The target is the Myb-like domain of chicken Myb/SANT-like DNA-binding domain-containing protein 2.

Target sequence: SWTPAETNALIAVWGNERLVEARYQQLEGAGTVFGSKAPGPAMYERVSRALAELGYERTPSQCRERIKTLR

Starting minibinder: SDEENSRHLFGYLALQLIKEAKHEPNAGNIVGVVMNGLYAWDEIRMVEGMVAALERLLREDPTLDGRERAAGRFILSIVRAELARRRAQ

Co-folded model of the target and the binder:
Amino acid sequence: SWTPAETNALIAVWGNERLVEARYQQLEGAGTVFGSKAPGPAMYERVSRALAELGYERTPSQCRERIKTLR
Amino acid sequence: SDEENSRHLFGYLALQLIKEAKHEPNAGNIVGVVMNGLYAWDEIRMVEGMVAALERLLREDPTLDGRERAAGRFILSIVRAELARRRAQ
């Protein structure tokens, strides 16, 4: 199970990745898929890697599933 | 608990939006980032969570400076409008 420290780290990393994606879509003027684009597999790979840099061993799948429980 | 972690998630996102917006001179860029984020948040619960988090920060956090409060009020107006739009569908 996820410790409080791991959960806090996940929230910070995932939240940052979501804001980065939102900014990217705004700069691209994209909006090509209005209101329906789900985070891609590459985002959760980046989240997993960022957690590893902080010392937490969680796979992209584990990160995705944990976020689903918090949403 | 998962409820506490969920509130933490929304609180973290709300605060990060405020921090980004306080330094952004172009209001259109703020709107773009918020709306792109809201569209990636495909469940109305995510939009409701953001409204609650923004309201809580503005009501209860004494550490927000004037620019942060102005940014928070602006973002809250955007998110509230989107919530109302989704509820009318």

All structures and outcomes here are computed by a structural model, so they are plausible but unmeasured.

## Mutant R45E

I hope you don't mind my asking, but does R45E reduce the binder's predicted hold on the target?

Prediction: Yes, the hold is reduced. Arg45, on binder helix 3, has no steady target contact, yet with glutamate there the binder cannot be placed reliably. The contacts do not explain why. The starting design stays.

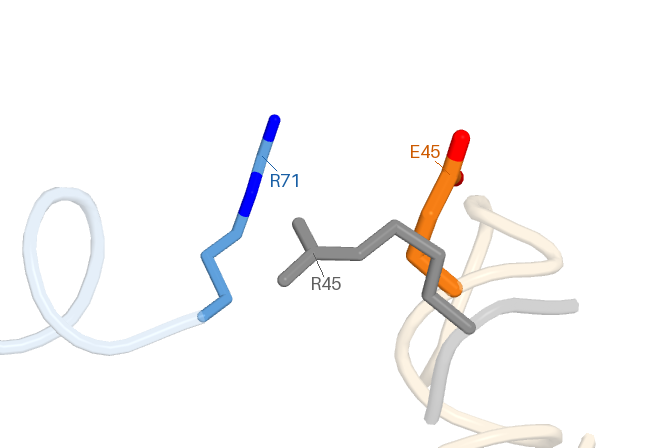
R45E near target Arg71, with the old side chain gray, the new one orange and target residues blue. Only one of the repeated predictions is pictured each time, with dashes for its possible hydrogen bonds; only those that persist from model to model count as bonds in the text.

## Mutant D2H, S6I, G28T

Could you check whether D2H, S6I and G28T give the target a stronger predicted partner than the starting design?

Prediction: No, a weaker one, with an uncertain placement. On binder helix 1, the original Asp2 forms a salt bridge with target Arg66, and Ser6 hydrogen-bonds to the backbone of target Leu70. Gly28, on helix 2, grazes target Gln26. Losing the polar links may be the cost, though no swap is isolated.

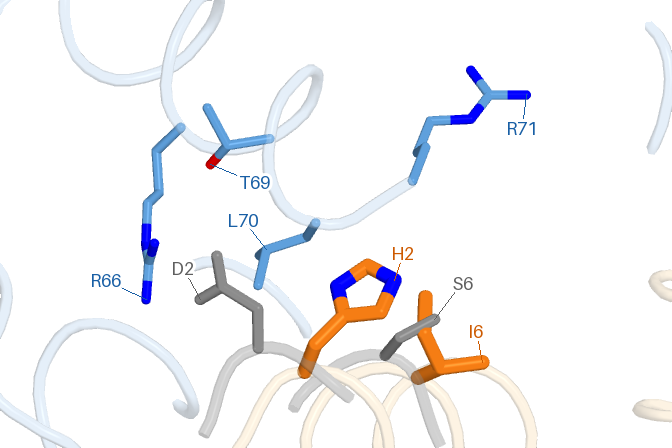
D2H and S6I with target Arg66, Thr69, Leu70 and Arg71.

## Mutant Y39N

Is the Y39N mutant expected to gain or lose affinity?

Prediction: It is likely to lose a little. Tyr39, on binder helix 2, only brushes target Ser36, and the mutant's placement is too uncertain to reveal a cause. The starting design still leads.

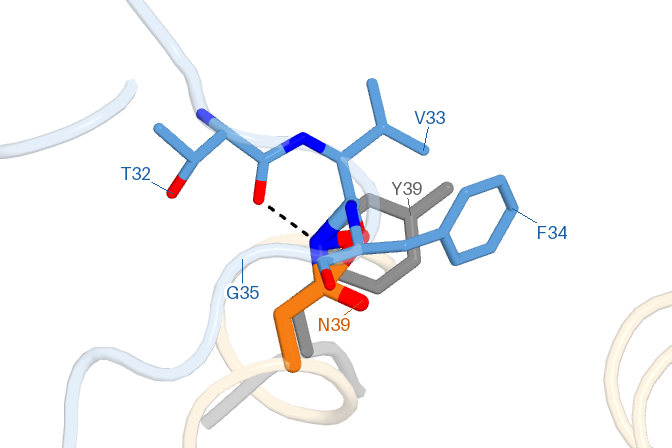
Y39N with target Thr32, Val33, Phe34 and Gly35.

## Mutant N5Y, Y39N, G49R

I'm deciding whether to order the mutant with N5Y, Y39N and G49R. Is it predicted to bind better or worse than the starting design?

Prediction: Far better, and all three swaps carry forward. Binder Tyr5 keeps asparagine's contacts with target Thr7 and Leu70 and adds Ile11. On helix 3, Arg49 hydrogen-bonds to the backbone of target Arg71, where glycine made no lasting contact. Asn39 loses tyrosine's light touch on target Ser36. Binder Asp2 and Phe10 also settle against target Leu70 and Arg71, respectively. Since Y39N alone is slightly unfavorable, the gain probably involves N5Y, G49R or both.

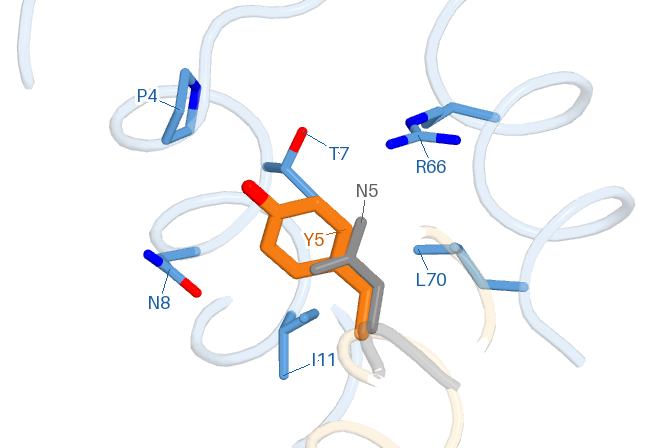
N5Y with target residues including Thr7, Ile11 and Leu70.

## Mutant G37I

May I ask whether G37I loosens the binder's modelled hold?

Prediction: No, the hold becomes much firmer, and G37I is kept. On binder helix 2, the Gly37 backbone hydrogen-bonds to target Arg18, whereas Ile37 rests against target Ala22. Binder Tyr12 gains a hydrogen bond to target Asn16, and binder Leu13 trades target Gly15 for Leu19. Isoleucine plausibly fills a gap with nonpolar surface and steadies the helix.

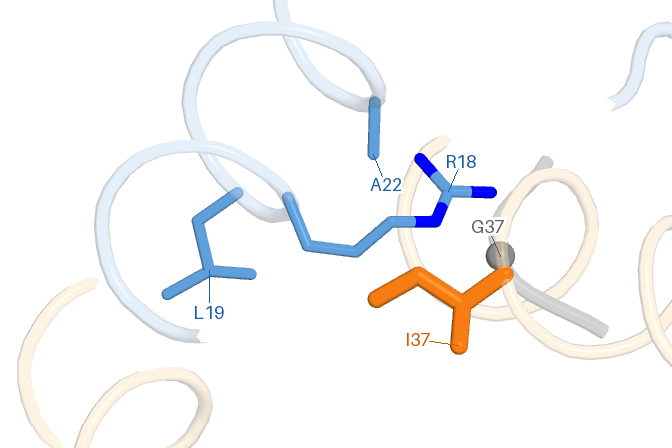
G37I with target Arg18, Leu19 and Ala22.

## Mutant L17Y

If you have time, could you check whether L17Y makes a stronger predicted partner than the best design so far?

Prediction: No, a much weaker one. Both side chains reach from binder helix 1 to target Leu19. Despite some new contacts elsewhere, binder Tyr12 loses target Ile11 and its hydrogen bond to Asn16, suggesting that the larger ring shifts the helix. Leu17 stays.

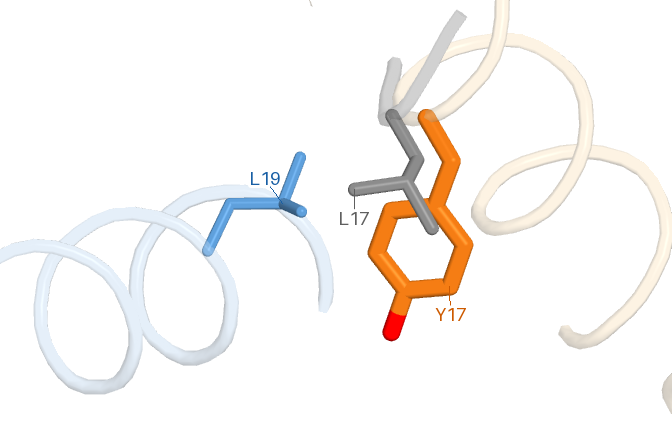
L17Y with target Leu19.

## Mutant N36L, N39Y, A40N

Would you expect N36L, N39Y and A40N together to raise or lower affinity?

Prediction: Affinity likely falls sharply, and no reliable complex emerges. Before these helix 2 swaps, binder Asn36 hydrogen-bonds to target Arg18, Ala22 and Gln25, the Asn39 backbone bonds to target Ser36, and Ala40 skims target Arg18 and the Lys37 to Pro39 loop. Leucine cannot make side-chain hydrogen bonds, so N36L is a suspect, but the blame may be shared. None is kept.

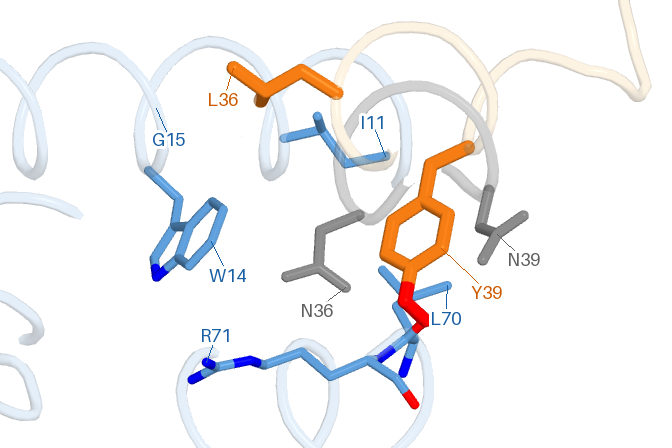
N36L and N39Y, with the old binder laid onto the new pose, near target Ile11, Trp14, Gly15, Leu70 and Arg71.

## Mutant E24Q

I'm considering ordering E24Q. Is its computed binding better or worse than that of the best design so far?

Prediction: Neither, it's about the same. In this binder loop, neither side chain steadily touches the target, which may be why the charge matters little. Some contacts shift elsewhere, and Glu24 stays.

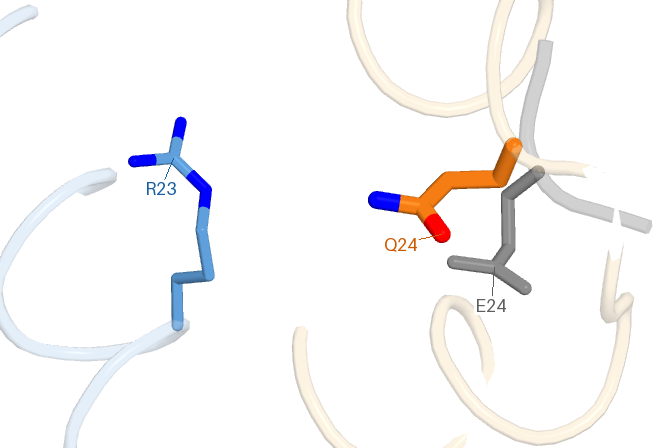
E24Q with target Arg23.

## Mutant Y5D

Forgive my asking, but does Y5D weaken the predicted hold?

Prediction: No, the hold is essentially unaffected. Binder Asp5 keeps tyrosine's contacts with target Thr7 and Leu70, gives up Pro4 and Ile11, and forms a salt bridge with Arg66. Charge pairing may compensate for the lost packing. Without a clear gain, Tyr5 stays.

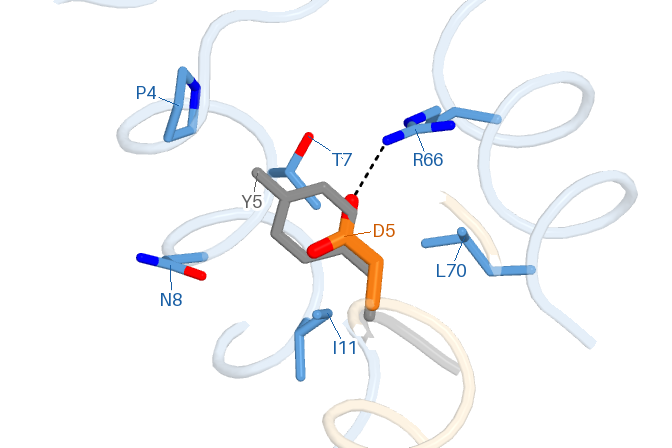
Y5D with target residues including Pro4, Thr7, Ile11, Arg66 and Leu70.

## Mutant L17A

Could you see whether L17A offers the target a stronger modelled partner than the best design so far?

Prediction: No, a far weaker one. Binder Leu17 lies against target Leu19, which alanine scarcely reaches, and binder Tyr12 loses target Asn16. With tyrosine also unfavorable, this site appears to need a medium-sized nonpolar side chain. Leucine remains.

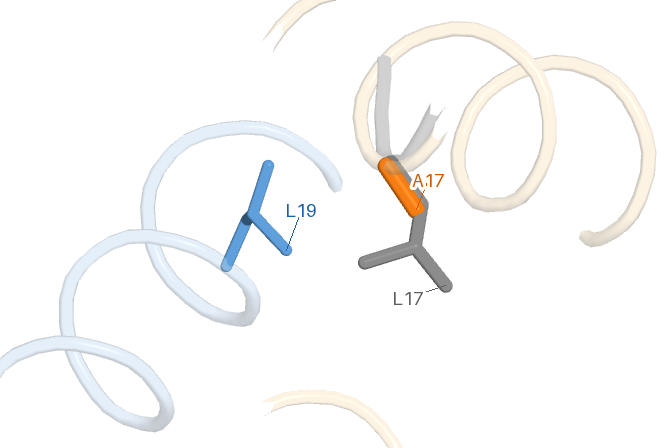
L17A with target Leu19.

## Mutant A40Y

Is A40Y expected to gain or lose affinity for the target?

Prediction: It is likely to lose affinity. Where binder Ala40 makes only glancing contacts, tyrosine presses against target Ala38 and Pro39 and hydrogen-bonds to Arg71. However, binder Leu9 loses target Arg71, and binder Leu13 loses target Leu19. The bulk may cost more along helix 1 than it earns locally, so Ala40 stays.

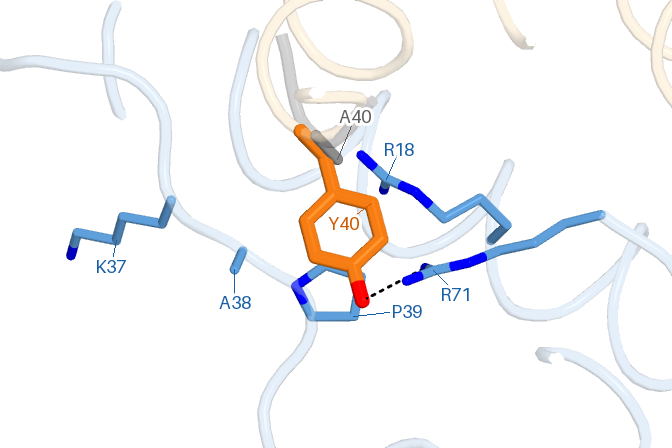
A40Y with target Arg18, Lys37, Ala38, Pro39 and Arg71.

## Mutant D2A

Before I order D2A, is it predicted to bind better or worse than the best design so far?

Prediction: Worse; binding drops steeply. Binder Asp2 pairs with target Arg66 and touches Leu70, while alanine does neither. Nearby, binder Tyr5 loses target Pro4 and Ile11. The salt bridge probably anchors the start of helix 1, and Asp2 is retained.

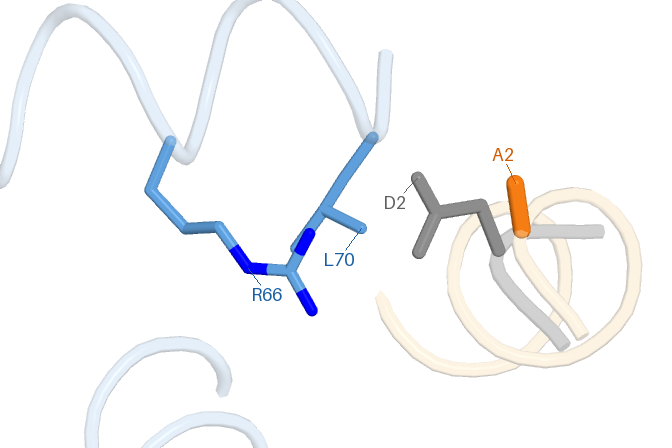
D2A with target Arg66 and Leu70.

## Mutant E20W

If you don't mind my asking, does E20W reduce the computed hold?

Prediction: No, the hold becomes slightly firmer, and E20W carries forward. On binder helix 1, Glu20 both touches target Arg23 and forms a salt bridge with it. Tryptophan keeps only the packing, and binder Leu13 loses target Leu19. A broad ring against arginine may just outweigh those losses.

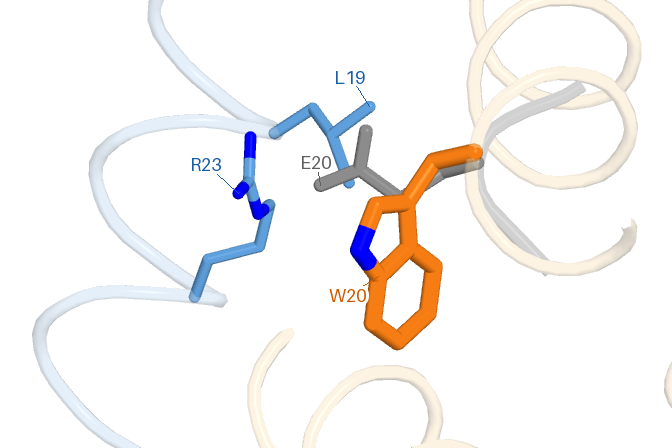
E20W with target Leu19 and Arg23.

## Mutant L9F

When you have a moment, could you check whether L9F yields a stronger predicted partner than the best design so far?

Prediction: No, an equivalent one. Leu9, on binder helix 1, nestles among target Ile11, Trp14, Leu70 and Arg71. Phenylalanine adds Ile67, but binder Asp2 and Tyr5 lose target Leu70, and binder His8 loses its hydrogen bond to target Asn8. Gains and losses seem to cancel, so Leu9 stays.

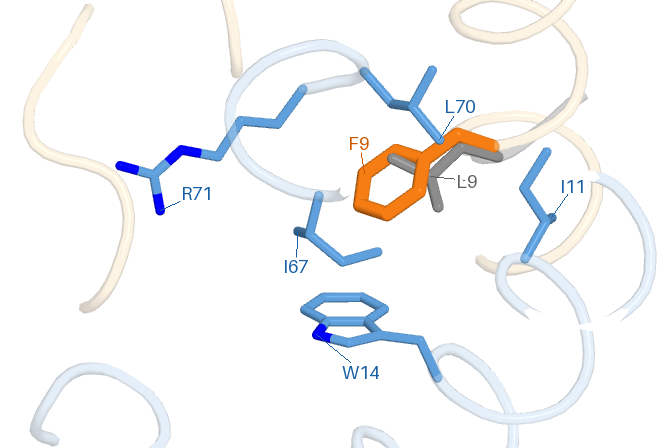
L9F with target Ile11, Trp14, Ile67, Leu70 and Arg71.

## What does this target want from a binder?

The best design overall carries N5Y, E20W, G37I, Y39N and G49R, and is predicted to bind far better than the start.

Final sequence: SDEEYSRHLFGYLALQLIKWAKHEPNAGNIVGVVMNILNAWDEIRMVERMVAALERLLREDPTLDGRERAAGRFILSIVRAELARRRAQ

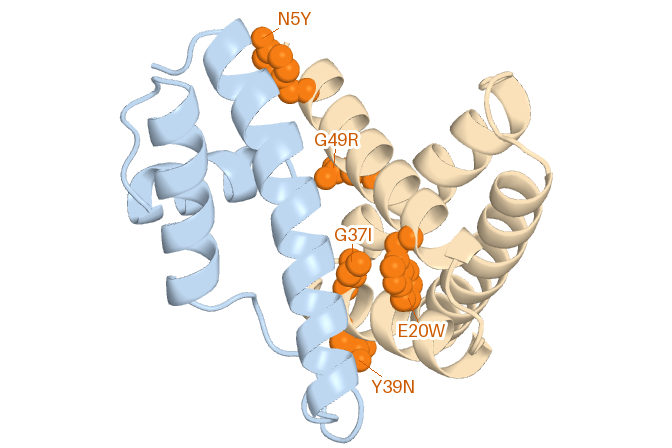
The final complex, with the target pale blue, the binder pale orange and side chains that differ from the start as orange spheres.

On binder helix 1, the predictions favor an acidic Asp2 facing target Arg66, a medium-sized nonpolar Leu17 against target Leu19 and, slightly, an aromatic Trp20 beside target Arg23. Position 5 accepts tyrosine or aspartate, and position 9 leucine or phenylalanine.

On helix 2, they favor nonpolar Ile37 against target Ala22 and a small residue at position 40. The hydrogen bonds of binder Asn36 and, on helix 3, Arg49 look worth keeping, although neither position is tested alone.

The predictions argue against removing the acid at binder position 2, making position 17 much larger or smaller, adding bulk at 40 or reversing the charge at 45. They also suggest weighing each new contact against those it displaces.